Scientist: How does a nanobody grip a surface of tyrosine-rich strands edged by aspartate-bearing loops, where flat rings invite packing but polar groups still need partners? The target is the Fibrobacter succinogenes major paralogous domain-containing protein from Pseudoprevotella muciniphila.

Target sequence: MVAITTSFLPLTLSAQNGMDHGHRYIDLGLPSGTKWADCNIGAKTRTNYGYYYAWGETSRKTKYDWDSYKFGSDKLTKYCTDSDYGEDGFTDDKEELDLSDDVARKLWGGKWRIPSDEQFEELIEHTKHRWTKINGVKGMLFTGRNGHSIFLPAAGHRYGTSLYDAGSGANYWSRTLNADSPDYAYCLYFYSDGVYVTHLPQLRTHCTARAF

Starting nanobody: QVQLVETGGGLVQTGGSLRLSCKASGRTKLINMVGWFRQAPGKERDFVAKILWVGGSTTYADSVKGRFTISRDNASNMVYLLMNNLKPEDTAVYYCAASLGLFAAEVGTELYDYWGQGTQVTVSS

This is the structural model for those sequences.
Amino acid sequence: MVAITTSFLPLTLSAQNGMDHGHRYIDLGLPSGTKWADCNIGAKTRTNYGYYYAWGETSRKTKYDWDSYKFGSDKLTKYCTDSDYGEDGFTDDKEELDLSDDVARKLWGGKWRIPSDEQFEELIEHTKHRWTKINGVKGMLFTGRNGHSIFLPAAGHRYGTSLYDAGSGANYWSRTLNADSPDYAYCLYFYSDGVYVTHLPQLRTHCTARAF
Amino acid sequence: QVQLVETGGGLVQTGGSLRLSCKASGRTKLINMVGWFRQAPGKERDFVAKILWVGGSTTYADSVKGRFTISRDNASNMVYLLMNNLKPEDTAVYYCAASLGLFAAEVGTELYDYWGQGTQVTVSS
């Protein structure tokens, strides 16, 4: 994990924004001590969309299409909890991305990771959410009790060969498989009037990524 | 792996109302949005309304705004289309459609993975 936990010395430690491997993190004062990146993977500013990735892929695609998913085109070859979804009955019972398949770890190094669905739930529960524009870019601002904030731009997502909902909402991958339906993974979803954890089909969906 | 069945179509006079129902079965936990489309004779299948499963946001075609209401009941896996102040131009086969993807702003038929068989609505003058 790239988050810096400040437990054990509460009177001598303040909320700490900082840097890890050249990438900024923001301390939102969350119960877990988890700190969040200030920008998306592939972005250099808080308002840049960054890049879209298939779940568990660590390189951006040059062509977004239905036939190029790394872990199977019809049946899964990794991250499979049900033999009916696996190629030739394959299962490995992996419910979270290995570090080798974690784009935040691959590109940013250190302890950076793609968050779990539970870490997204913590973010939702313990921050105030405001749909807003920063430098002309629409997105959702998450403000912790300590007054610090992160901005997730409304980057939309890719489904098949097309980009949808840019400027209107966004989906951000978690590292967590939907173990009951392993052709799906959990993601953060928001649009102007709400923020949610939901799931999307891995095969056809490319989402932005926000490290923690 | 999702099945959709529409009911509630029929013959109604101009100015009347109907409520269409769409029952989903199968792997319904995977549905992220449901839409209603309609196809008049000799025409393409046109968007009518949609509802997002998470959050409940709704979208309507301009031709039906203020007259039609889409709603859902998660306990029964039902989606409804309440159609008020019906006009002869509303005559069509109405289809319920479900998507495993999630699209807040988009309305095209290509976004939907499962379709019902349709139910006829006829609005007499």

Colleague: All structures and effects here are computed by comparing modelled interfaces, not measured. Numbering is sequential along each chain, with no antibody scheme.

Scientist: In the first round, should I expect F103->Y and E106->D, both in CDR3, to boost binding?

Colleague: No, expect about the same affinity. Tyrosine keeps phenylalanine's packing against target H157, Y159 and Y164, while aspartate still rests on Y164 near the like-charged D165. Binder L52 gains packing on target Y191, and binder L102 loses its backbone hydrogen bond to H157. The starting design remains the running best.

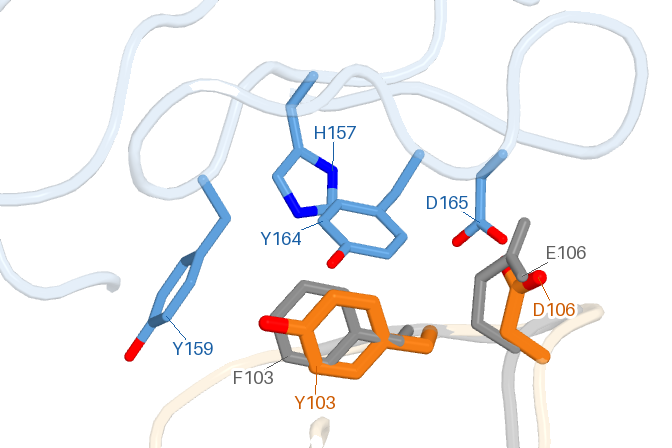
F103->Y and E106->D beside target H157, Y159, Y164 and D165, with old side chains gray, new ones orange and target residues blue. Throughout, dashed lines are the polar contacts of just the one model drawn; the description keeps to bonds found in a majority of the models.

Scientist: How would you classify L102->Y with D113->E, also in CDR3?

Colleague: Strongly detrimental to predicted affinity. L102 packs against target Y189 and bonds to H157 through its backbone, while D113 grazes Y159. The variant has no reliable pose. Tyrosine may be too bulky at 102, but neither mutation is isolated.

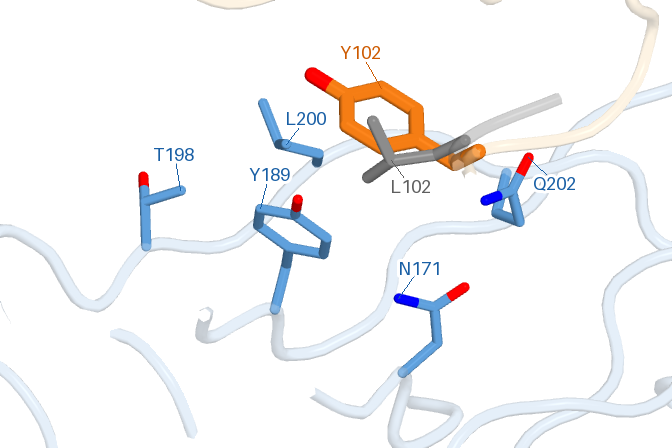
L102->Y with target N171, Y189, T198, L200 and Q202.

Scientist: What do L52->V and V54->L in CDR2 do to binding?

Colleague: They are predicted to impair it greatly. Position 52 only brushes target Y189 either way. V54 sits against target Y189 and Y196, whereas leucine meets Y196 and T198. Losing Y189 may matter, though so small a rearrangement hardly explains the size of the drop.

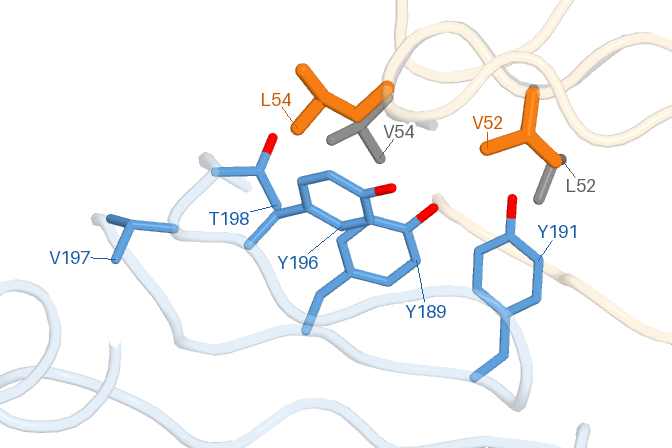
V54->L and L52->V with target Y189, Y191, Y196, V197 and T198.

Scientist: Is a variant with R27->V in CDR1 and G55->L in CDR2 likely to gain or lose affinity?

Colleague: Likely to lose a great deal. R27 hydrogen-bonds to target Y85 and S181, packs on Y85 and forms a salt bridge with D183; short, nonpolar valine keeps none of this. Leucine adds packing on target Y191 and Y196, which glycine only skims, and binder S57 gains a hydrogen bond to Y191. However, binder K29 loses its backbone bond to H199, and V54 leaves Y189. Either mutation could be costly.

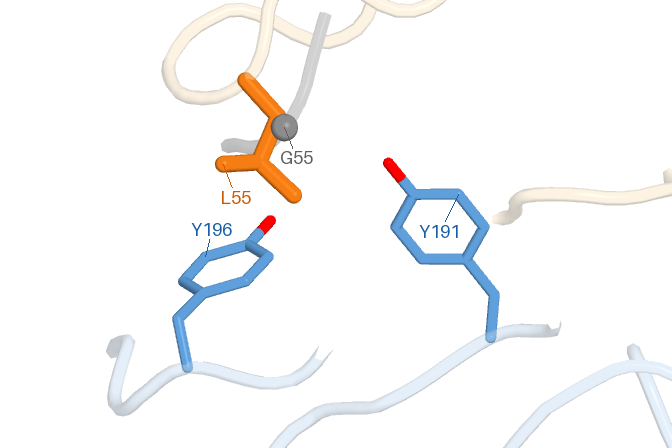
G55->L with target Y191 and Y196.

Scientist: Should I expect a boost from L102->S and A104->P in CDR3?

Colleague: No, expect a decline. Serine still touches target Y189 and hydrogen-bonds to it, but the backbone bond to H157 goes. Proline packs against target Y189 and Y191 but, lacking an amide hydrogen, gives up alanine's backbone bond to D165. New contacts from binder L52 and V54 to Y191, and from E106 to the D165 backbone, apparently fail to compensate.

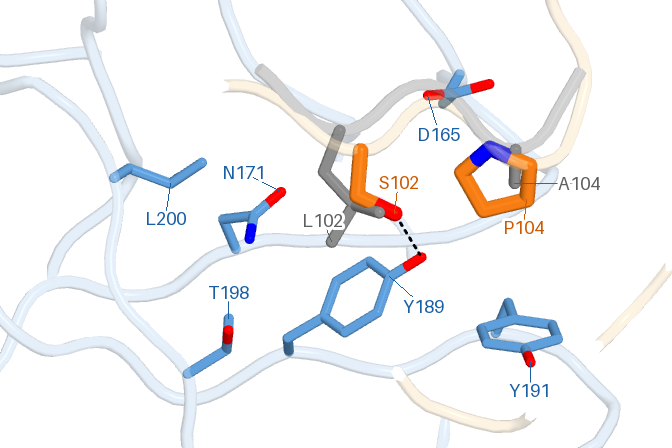
L102->S and A104->P with target D165, N171, Y189, Y191, T198 and L200.

Scientist: Are N32->Q in CDR1 and E106->D together enhancing, neutral or detrimental?

Colleague: Roughly neutral in the prediction. Glutamine keeps asparagine's hydrogen bond to the target's H199 backbone and adds bonds to the T198 and H199 side chains. Aspartate again sits by target Y164 and D165. The extra bonds may merely replace bonds to water. The running best is unchanged.

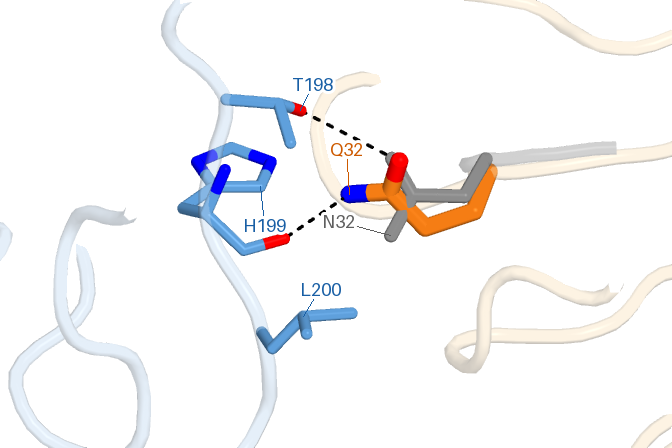
N32->Q with target T198, H199 and L200.

Scientist: Explain what L30->F in CDR1 and F103->V do to binding.

Colleague: They severely impair predicted binding. L30 lies against target S181 and Y184, and F103 against H157, Y159 and Y164. The variant finds no dependable pose. Valine probably cannot cover that aromatic patch, though the larger side chain at 30 could also interfere.

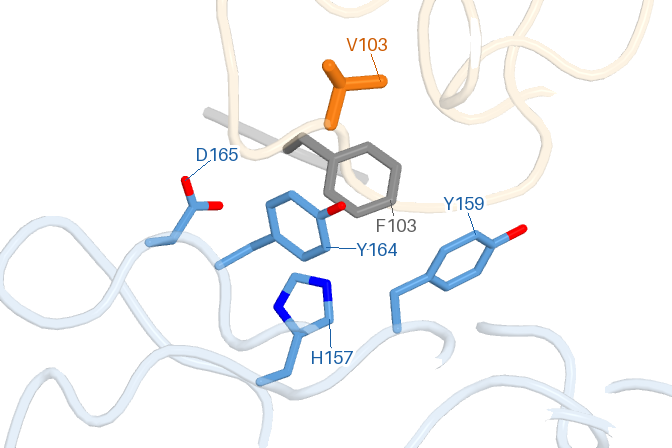
F103->V, laid onto the earlier design's pose, with target H157, Y159, Y164 and D165.

Scientist: Would L30->I with A104->K gain or lose affinity?

Colleague: It is likely to gain, and becomes the running best. Isoleucine keeps target Y184 but lets go of S181, and binder L100 loses Y184. Lysine preserves alanine's backbone bond to target D165 and adds packing on Y191. A long, positive side chain plausibly suits a tyrosine near an aspartate, but the credit belongs to the pair.

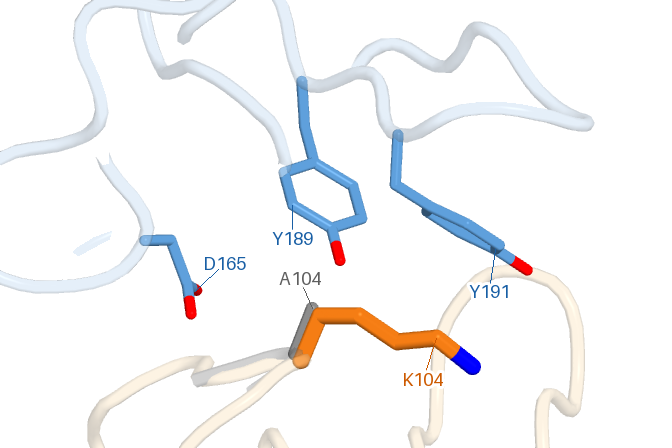
A104->K with target D165, Y189 and Y191.

Scientist: On that new running best, should L52->R and F103->L boost binding?

Colleague: No, expect a steep decline. L52 grazes target Y189 and F103 covers the aromatic patch, but the variant's placement is uncertain. Leucine lacks a flat ring, and arginine brings bulk and charge; either might be responsible.

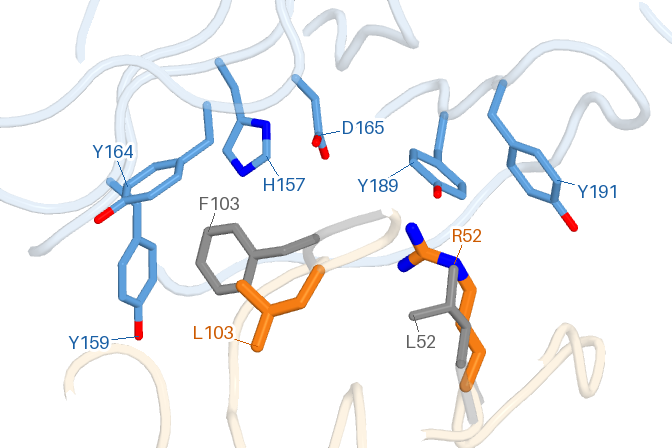
F103->L and L52->R, laid onto the earlier design's pose, with target H157, Y159, Y164, D165, Y189 and Y191.

Scientist: How would you classify G55->W with F103->Y?

Colleague: Highly detrimental, as modelled, with no trustworthy pose. G55 lies lightly against target Y191 and Y196. Tyrosine at 103 keeps its packing in the first round, albeit in another background, so suspicion falls on fitting tryptophan into glycine's space.

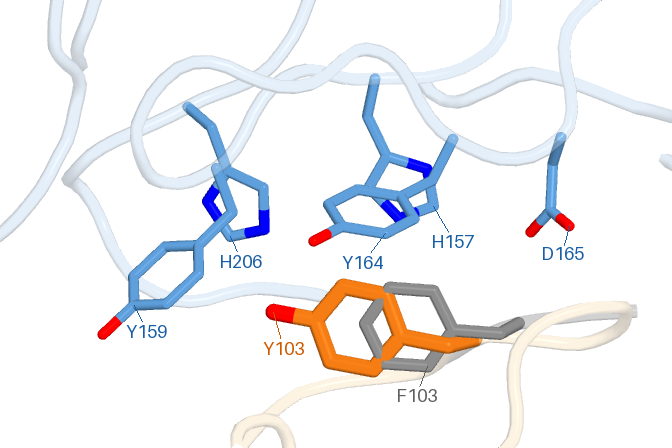
F103->Y with target H157, Y159, Y164, D165 and H206.

Scientist: What do G55->L and F103->N do?

Colleague: They are expected to weaken binding sharply, and no pose is convincing. Small, polar asparagine seems a poor substitute for a ring against target H157, Y159 and Y164. Leucine may also crowd the spot by Y191 and Y196, or restrict a backbone that needs glycine's flexibility.

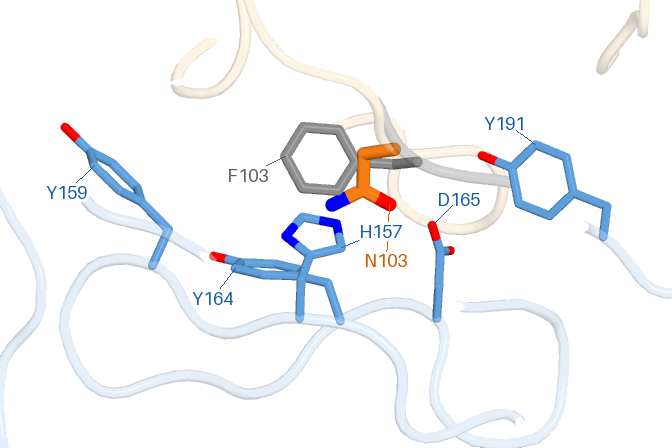
F103->N with target H157, Y159, Y164, D165 and Y191.

Scientist: Assess G55->I with L111->W in CDR3: a gain or a loss?

Colleague: Likely a large loss of affinity. Isoleucine packs on target Y196, while tryptophan abandons leucine's partner Y164 for Y159, L203 and H206. The pose shifts: binder N32 and L102 reach target L200, but R27 loses Y85 and its salt bridge to D183. Added bulk seems to win local contacts at a distant anchor's expense.

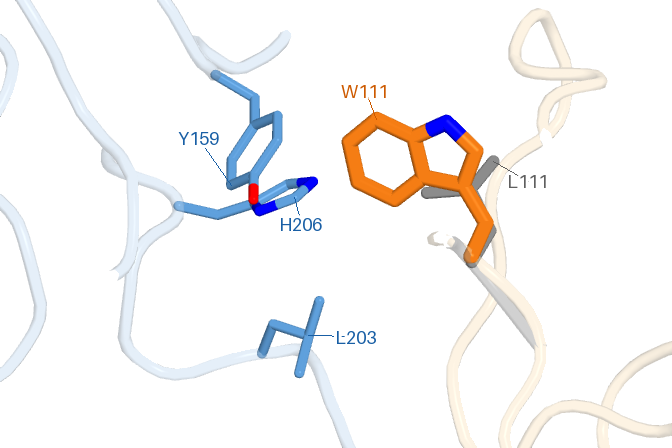
L111->W with target Y159, L203 and H206, the old binder laid onto the new pose.

Scientist: Should I expect V54->S and S57->R in CDR2 to help?

Colleague: No, expect much weaker binding. In the running best, V54 nestles against target Y189, Y196 and T198, and S57 against Y191. The variant cannot be placed reliably. Serine may sacrifice hydrophobic packing, or arginine may be too large.

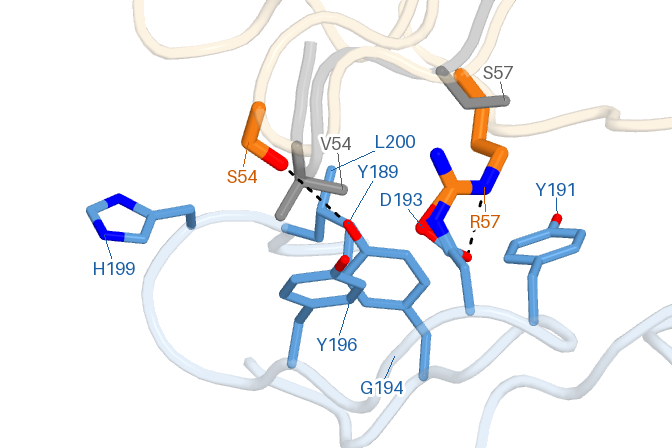
V54->S and S57->R with target Y189, Y191, D193, G194, Y196, H199 and L200.

Scientist: How would you classify G101->Q with E110->Q, both in CDR3?

Colleague: Enhancing, by prediction, so this becomes the running best. G101 only skims target Y159 and L200; glutamine packs against Y159 and P201 and hydrogen-bonds to H157 and T205. Position 110 goes from brushing target Y164 to no stable contact. Binder L52 gains packing on Y189, while L102 loses its backbone bond to H157 and D113 its salt bridge to target R204. Q101 plausibly fills a partly polar gap, though removing E110's charge could contribute.

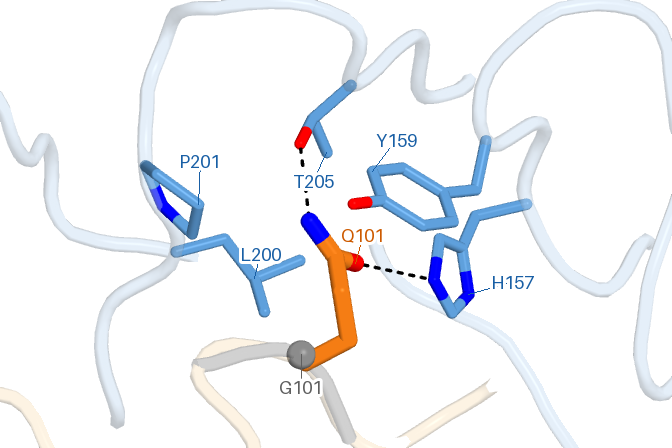
G101->Q with target H157, Y159, L200, P201 and T205.

Scientist: What do L102->F and L111->A do from there?

Colleague: They greatly impair predicted binding. The leucines rest on target Y189 and Y164 respectively, and the variant has no credible pose. A ring at 102 may again be too bulky, while alanine may be too short to reach Y164.

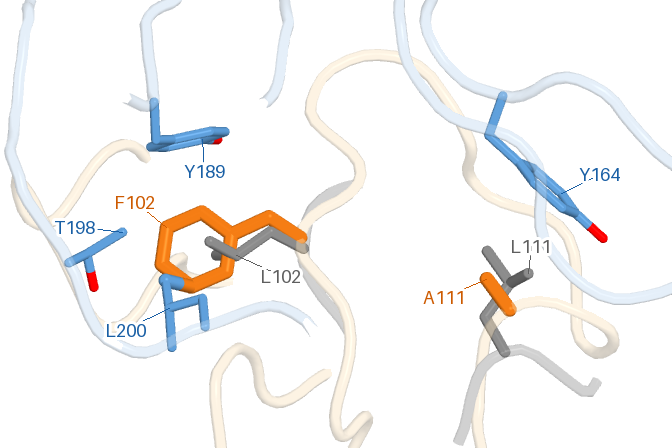
L102->F and L111->A with target Y164, Y189, T198 and L200.

Scientist: Which design is best overall?

Colleague: The one carrying L30->I, A104->K, G101->Q and E110->Q. Its predicted binding is far better than the start's, with a confidently modelled interface.

Final nanobody: QVQLVETGGGLVQTGGSLRLSCKASGRTKIINMVGWFRQAPGKERDFVAKILWVGGSTTYADSVKGRFTISRDNASNMVYLLMNNLKPEDTAVYYCAASLQLFKAEVGTQLYDYWGQGTQVTVSS

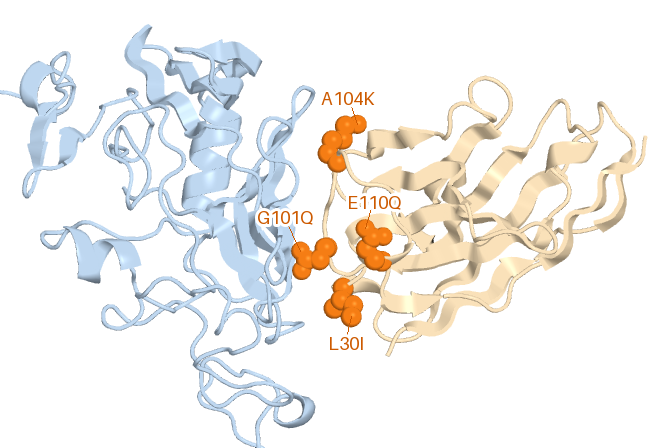
The final complex, target pale blue and binder pale orange, with side chains that differ from the start as orange spheres.

Scientist: So what does this target want from a binder?

Colleague: Paired mutations blur individual credit, but the predictions favor an aromatic ring at binder 103 against target H157, Y159 and Y164, and arginine at 27 for Y85 and D183. They favor moderate aliphatic side chains at 30, 54, 102 and 111, against target Y184, Y196, Y189 and Y164 respectively. Glutamine at 101 suits H157 and T205, and lysine at 104 suits Y191. They also favor keeping hydrogen bonds from binder 29 and 32 to target H199, and from the backbone at 104 and 105 to D165.

They argue against replacing glycine 55 with anything bulky, putting rings at 102, removing the ring at 103, or drastically resizing 111. Extra contacts appear not to pay when they cost these anchors.